A nanobody against a bacterial ComF family protein

The target was a bacterial ComF family protein, possibly a single domain of it. Its sequence was: MAGPLTTRPLRLTGPWKQGYALDFHTASSTYKGDDEFGHPVFETIRTPLGEALYKLKYSRDRSVIPVIAATVSNYLKARDWQVDGIVPVPPSNARRAVQPVLEIAHALGKLAALPVCDACLSKRRSTPPLKDVFDRSERERLLSGAFLANPHLTAGKSLLLLDDLYRSGATAATAARELLDGGKAKAVYFIAVTRTRTHG

The site spanned a set of strands, a neighboring helix and several arginine-bearing loops. The binder, a nanobody, started as: EVQLVESGGGLVQPGGSLRLSCAASDYIGDSLYVGWYRQAPGKGREFVAAIVDADIPVYADSVKGRFTISRDNSKNTVYLQMNSLRAEDTAVYYCAALIVTPGSKYYWGQGTQVTVSS

The predicted pose of the binder on its target:
């Protein structure tokens, strides 16, 4: 029986009413030399959630999904958020064999007794590359229209937007803004399972 | 298929600075590792710095405190800021990345020359 993992929640600024990452992804990494093929070897210490996500994403180990979902669910029990449903951030690469955000969202929905709305937010078709864009505000504007909310499902709702990894925040902010603006959501709360230590 | 192209090398005096760039031809934000190696004449290839797990920078002992690795995923570009350069930093600098999808794949650039000389 898997219990919740230890976390160190970190507040995230964005268009959401409140938003958090439950921990950093990594704690430390050390270069240990090269392998026999000349490739670098690192000894990487991850946070408990970071290790679980790493196993899910790169080892395709779905056995960690219940403990990740339990960790998020335990965090939500300590909040006074009144949410009507969970909206997973659409995957960047729909062709991956494992879709971590979708699988975690559905496991969380079961544990928290919250509906999961896969159709509330979709990704538009690909756009041109964003090369040579230096400013975050300009990049967020160019990402405008990257997501499409379904207001028939989202209008008037208080929604939990869920993602696995928070980096610069541009993707999460764009998704939350679309739920609020195009989707007419009443409120958006945000959870990322982990965040990076380096700002991107 | 990802192509890595380095730039920013050149000739600089001891104590000077250079900033190397590594532009990727396709998205590398999901890379397990992206970083820099260098090779001096007559020597083997040597690890310099990397961003591991898309998160944490790692440095060789010889460059800690002088070099800073960073990335801009919006430009698919990794940077190496090199300060307080020394003659022993003279080398060809190579960008390298490990991109993990089904079947891990390593990518190497062609290199850019850094020469530190009076």
């Amino acid at each position: 029986m898997a219990g919740p993992l230890t976390t160190r929640p970190l507040r995230l600024t964005g268009p959401w009413k409140q938003g958090y990452a439950l921990d950093f992804h990594t704690a430390s990494s050390t270069y240990k030399g090269d392998d026999e093929f000349g490739h670098p070897v690192f000894e990487t210490i991850r946070t408990p959630l970071g290790e679980a996500l790493y196993k899910l994403k790169y080892s395709r180990d779905r056995s960690v999904i219940p403990v990740i979902a339990a960790t998020v669910s335990n965090y939500l029990k300590a909040r006074d958020w009144q949410v009507d449903g969970i909206v997973p951030v659409p995957p960047s690469n729909a062709r991956r064999a494992v879709q971590p955000v979708l699988e975690i969202a559905h496991a969380l929905g079961k544990l928290a007794a919250l509906p999961v709305c896969d159709a509330c937010l979709s990704k538009r078709r690909s756009t041109p590359p964003l090369k040579d864009v230096f400013d975050r505000s300009e990049r967020e504007r160019l990402l405008s229209g990257a997501f499409l909310a379904n207001p028939h499902l989202t209008a008037g709702k208080s929604l939990l937007l869920l993602d696995d990894l928070y980096r610069s925040g541009a993707t999460a902010a764009t998704a939350a803004r679309e739920l609020l603006d195009g989707g007419k959501a009443k409120a958006v709360y945000f959870i990322a399972v982990t965040r990076t230590r380096t700002h991107g | 298929e990802v192509q890595l192209v380095e730039s920013g090398g050149g000739l600089v005096q001891p104590g000077g600075s250079l900033r190397l760039s590594c532009a990727a031809s396709d998205y590398i934000g999901d890379s397990l590792y992206v970083g820099w190696y260098r090779q001096a004449p007559g020597k083997g290839r040597e690890f310099v710095a990397a961003i591991v797990d898309a998160d944490i920078p790692v440095y060789a002992d010889s460059v800690k405190g002088r070099f800073t690795i960073s990335r801009d995923n919006s430009k698919n570009t990794v940077y190496l800021q090199m300060n307080s350069l020394r003659a022993e930093d003279t080398a060809v600098y190579y960008c390298a990345a490990l991109i993990v999808t089904p079947g891990s794949k390593y990518y190497w650039g062609q290199g850019t020359q850094v020469t530190v000389s009076s």

Numbering runs sequentially along each chain, without an antibody scheme. Every structure and outcome here came from computation, not from experiment.

We began with p.Val52Ser, at a CDR2 valine that rested against target Phe42. The variant was predicted to bind far less avidly than the starting design. No reliable pose emerged, suggesting that a small polar group could not replace the valine's hydrophobic contact.

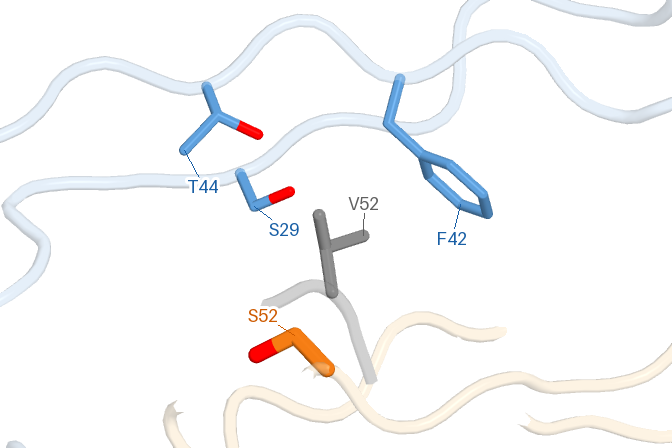
Here is p.Val52Ser near target Ser29, Phe42 and Thr44, with the old side chain gray, the new one orange and target residues blue. Throughout, dashed lines are the polar contacts of just the one model drawn; only those that persist from model to model count as bonds in the text.

Next came p.Tyr33Phe with p.Asp55Trp. Binder Tyr33 lay against target Pro40 and Phe42, while binder Asp55 hydrogen-bonded to target Thr26 and touched Thr196. Think of the pair as a predicted downgrade. Phenylalanine kept its partners, but tryptophan traded the Thr26 bonds for packing on target Leu165, and nearby contacts fell away. That may explain the loss, though neither change was isolated.

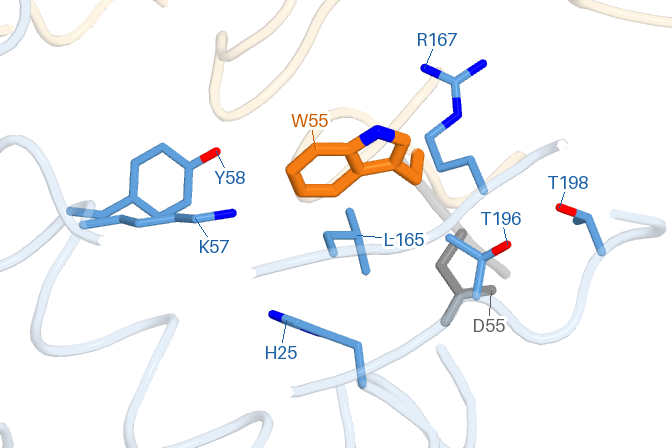
The p.Asp55Trp change appears with target Leu165, Arg167 and Thr196.

The change p.Tyr27Trp replaced a CDR1 residue with no consistent target contact. The modelled result was essentially unchanged binding. Tryptophan reached target Ser92, apparently too peripheral a contact to matter.

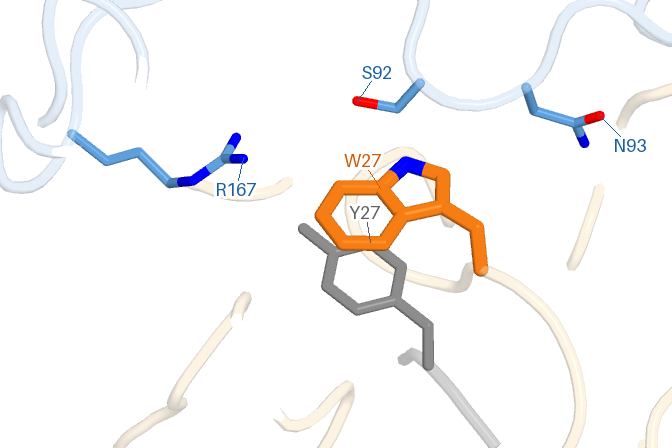
Target Ser92, Asn93 and Arg167 accompany p.Tyr27Trp.

Then came p.Gly29Asp, where the binder's backbone hydrogen-bonded to target Arg167. Predicted binding was indistinguishable from the working design's. Aspartate only grazed target Tyr58 and Arg167, so an acid near an arginine did not guarantee a salt bridge.

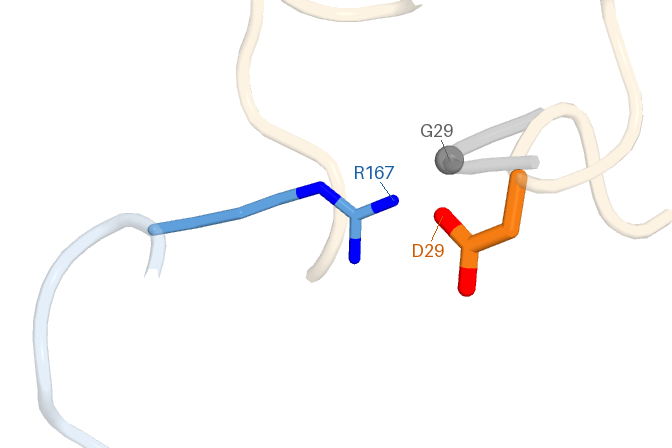
This view shows p.Gly29Asp and target Arg167.

With p.Asp53His, the binder gave up an aspartate that formed a salt bridge with target Arg46, hydrogen-bonded to His25 and touched Thr26. The computed verdict was a loss. Histidine met target Thr44 and Tyr54 and hydrogen-bonded to Arg46, but probably could not make up for the missing negative charge.

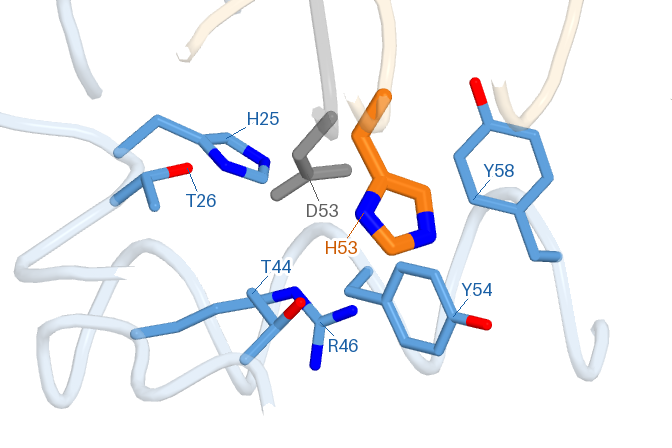
Target His25, Thr26, Thr44, Arg46 and Tyr54 surround p.Asp53His.

The change p.Gly29Tyr revisited the glycine whose backbone bonded to target Arg167. Predicted affinity stayed about where it was. The bond survived and the ring touched target Ser92, so there seemed to be room for bulk, but no reward.

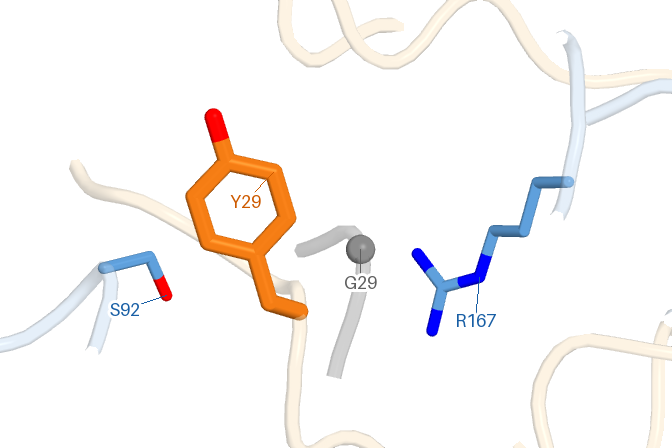
Here p.Gly29Tyr is drawn with target Ser92 and Arg167.

Together, p.Asp53Asn and p.Asp55Leu removed the CDR2 acids that engaged target Arg46 and Thr26. This binder was expected to bind far less avidly than the working design. It found no dependable pose, perhaps because the loop's polar anchoring was gone, though the blame could not be divided.

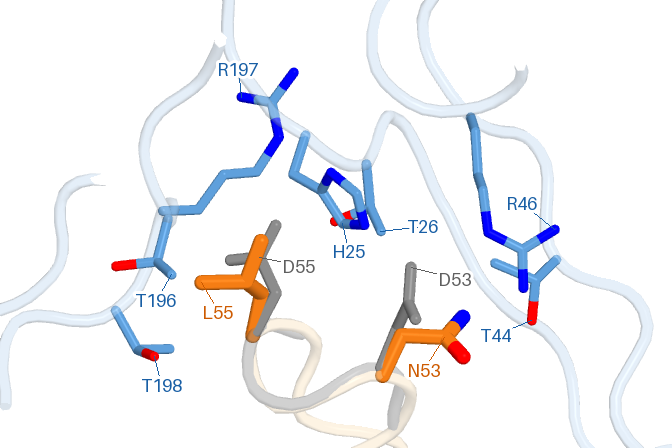
The p.Asp53Asn and p.Asp55Leu variant is overlaid on the earlier pose, near target Thr26, Arg46 and Thr196.

Another trial combined p.Gly29Leu, at the backbone contact with target Arg167, and p.Val58Ile, at a valine nestled against target Ser29, Tyr31 and Phe42. The prediction was a downgrade. Leucine merely brushed Arg167, and isoleucine kept the valine's partners. Since position 29 had tolerated other side chains, crowding at 58 was plausible but unproven.

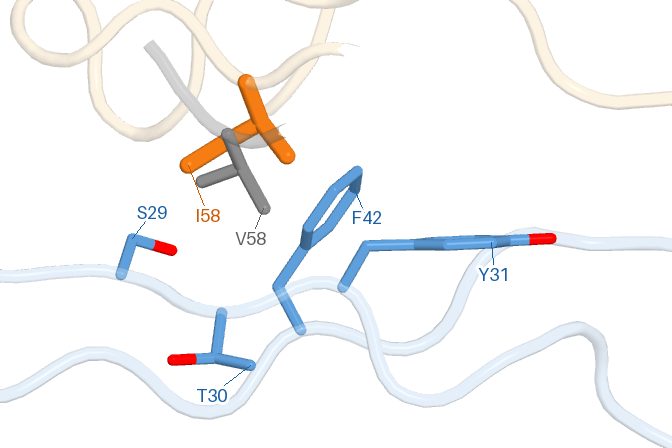
Target Ser29, Thr30, Tyr31 and Phe42 frame p.Val58Ile.

In CDR3, p.Val100Thr altered a residue leaning on target Tyr58. The model suggested little difference in binding. Threonine held the same contact, presumably because its shape resembles valine's.

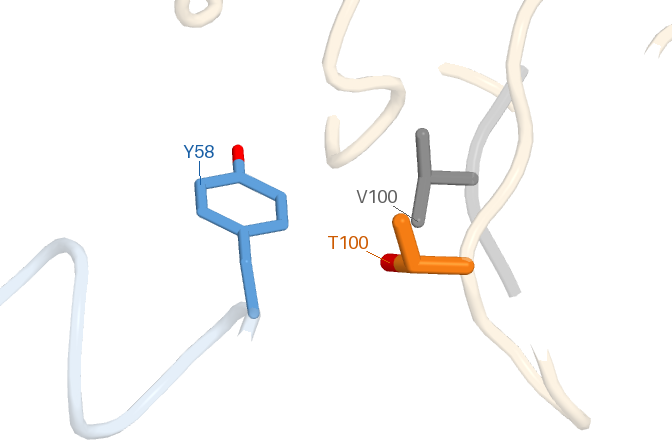
This close-up shows p.Val100Thr beside target Tyr58.

Then p.Asp53Met, at the salt bridge to target Arg46, came with p.Pro57Ser, at a proline that scarcely reached target Thr198. The pair was flagged as probably looser in the prediction. Serine remained marginal, while methionine lay against target Tyr54 and Tyr58. As with histidine, the lost salt bridge was the likely cost, though the serine may have contributed.

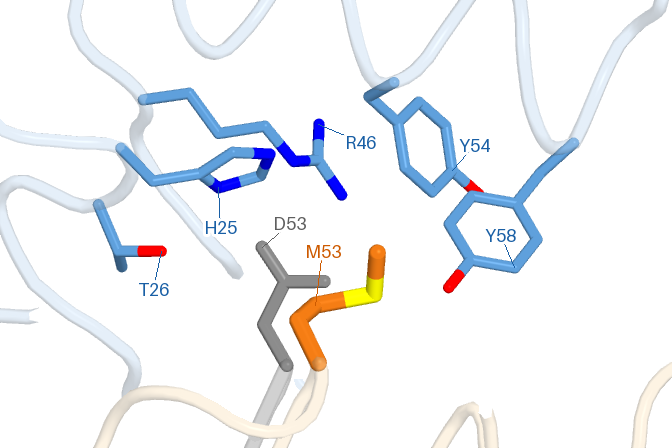
Here p.Asp53Met appears with target Thr26, Arg46, Tyr54 and Tyr58.

The change p.Tyr33Trp enlarged the CDR1 ring lying on target Pro40 and Phe42. The computed verdict was a gain, and this became the working design. Tryptophan kept both partners, and binder Asp53 added contacts with target Thr26, Thr44 and Arg46. The broader ring probably covered this hydrophobic patch more fully.

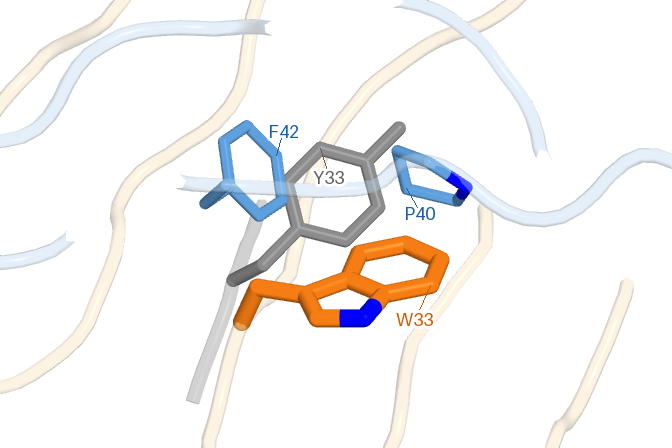
Target Pro40 and Phe42 are shown with p.Tyr33Trp.

On that background came p.Asp55Glu and p.Tyr106Lys. Binder Asp55 now formed a salt bridge with target Arg167 and touched Thr196, and binder Tyr106 rested on target His39. Predicted affinity fell. Lysine still touched His39, while glutamate exchanged the salt bridge for hydrogen bonds to target Thr26 and the Arg197 backbone. Binder Asp53 also lost contacts, so the longer acid may have unsettled CDR2, though lysine could share the blame.

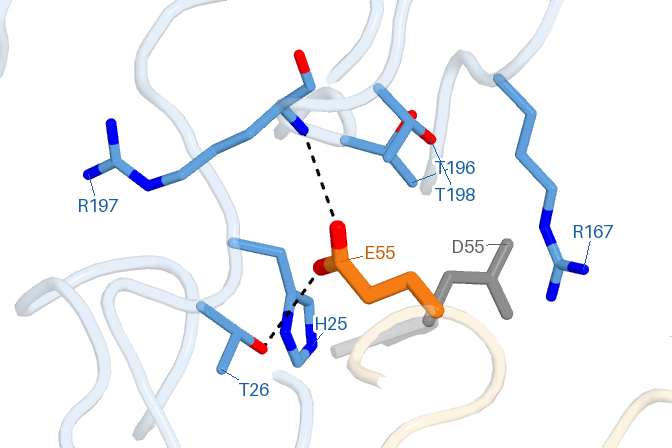
This view places p.Asp55Glu among target Thr26, Arg167, Thr196 and Arg197.

With p.Val100Met, we returned to the valine against target Tyr58. The variant was expected to bind about as avidly as the working design. Methionine kept that contact, and its extra length apparently added nothing.

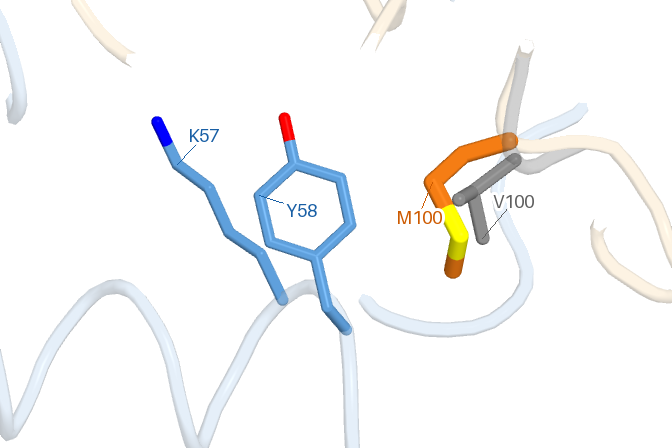
Here p.Val100Met is drawn with target Lys57 and Tyr58.

Next, p.Ala54Tyr accompanied p.Val100Ile. The binder's alanine touched target His25 and Leu165, and its valine touched target Tyr58. Think of this pair as a predicted upgrade, and both changes were carried forward. The new tyrosine kept the alanine's partners, lay against target Arg167 and hydrogen-bonded to Lys57, while isoleucine stayed on Tyr58. Tyrosine, offering both a ring and a hydroxyl, seemed the likelier contributor, but was never tried alone.

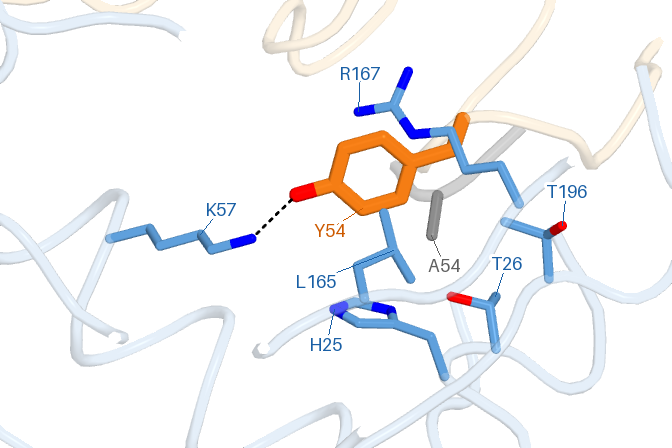
Target His25, Lys57, Leu165 and Arg167 surround p.Ala54Tyr.

The change p.Pro102Asp replaced a CDR3 proline that only skimmed target Arg60 and Arg95. The prediction left binding about the same. Aspartate gained a salt bridge and a backbone hydrogen bond with Arg60, and the contacts did not explain why this brought no benefit.

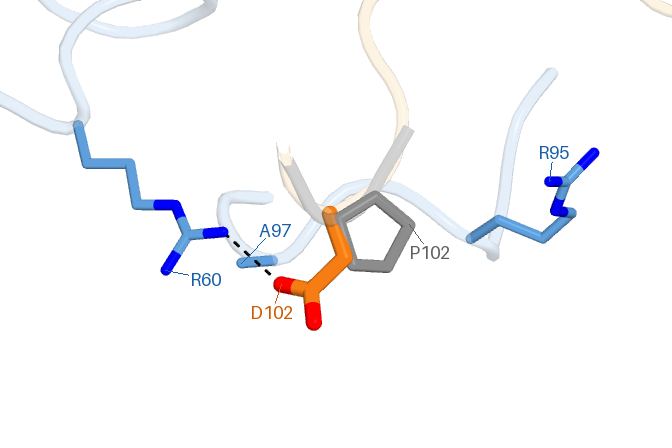
This close-up shows p.Pro102Asp with target Arg60, Arg95 and Ala97.

Then p.Tyr106Asn shrank the binder residue resting on target His39. Modelled binding was indistinguishable from the working design's. Asparagine still reached His39, suggesting that the ring was dispensable.

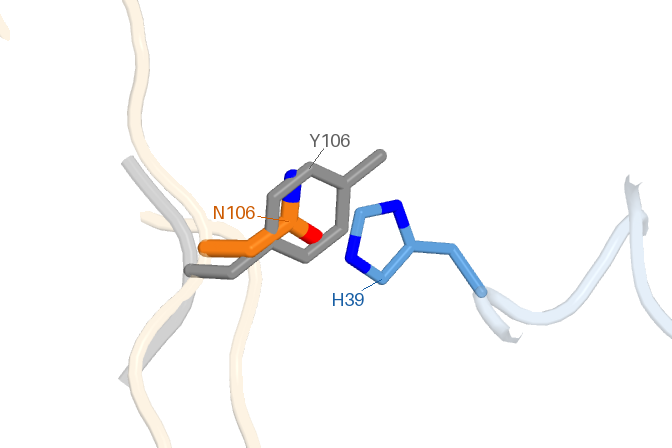
Here p.Tyr106Asn appears beside target His39.

The best design overall carried p.Tyr33Trp, p.Ala54Tyr and p.Val100Ile. It was predicted to bind far better than the start, with a confidently modelled interface. Its sequence was: EVQLVESGGGLVQPGGSLRLSCAASDYIGDSLWVGWYRQAPGKGREFVAAIVDYDIPVYADSVKGRFTISRDNSKNTVYLQMNSLRAEDTAVYYCAALIITPGSKYYWGQGTQVTVSS

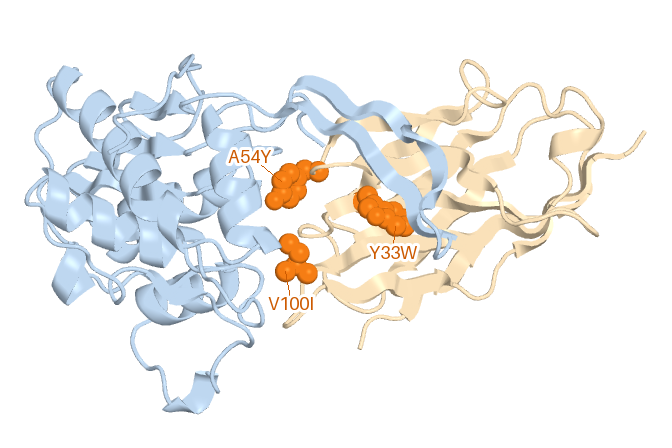
The whole final complex shows the target pale blue, the binder pale orange and the changed side chains as orange spheres.

So what did this target want? The predictions favored hydrophobic cover around its Pro40 and Phe42, with tryptophan at binder position 33 and valine at 52, alongside the binder's Phe47, Ala50 and Val58. They favored aspartate at binder position 53, facing target Arg46, and keeping aspartate at 55, near target Thr196, although 55 was only changed in pairs. Tyrosine at binder position 54, reaching target Lys57 and Arg167, was favored together with isoleucine at 100, against target Tyr58.

Binder positions 27, 29, 100, 102 and 106 tolerated the single changes tried, without predicted gain. The predictions argued against serine at 52, against losing the charge at 53, and above all within that acidic pair, against removing both aspartates at once.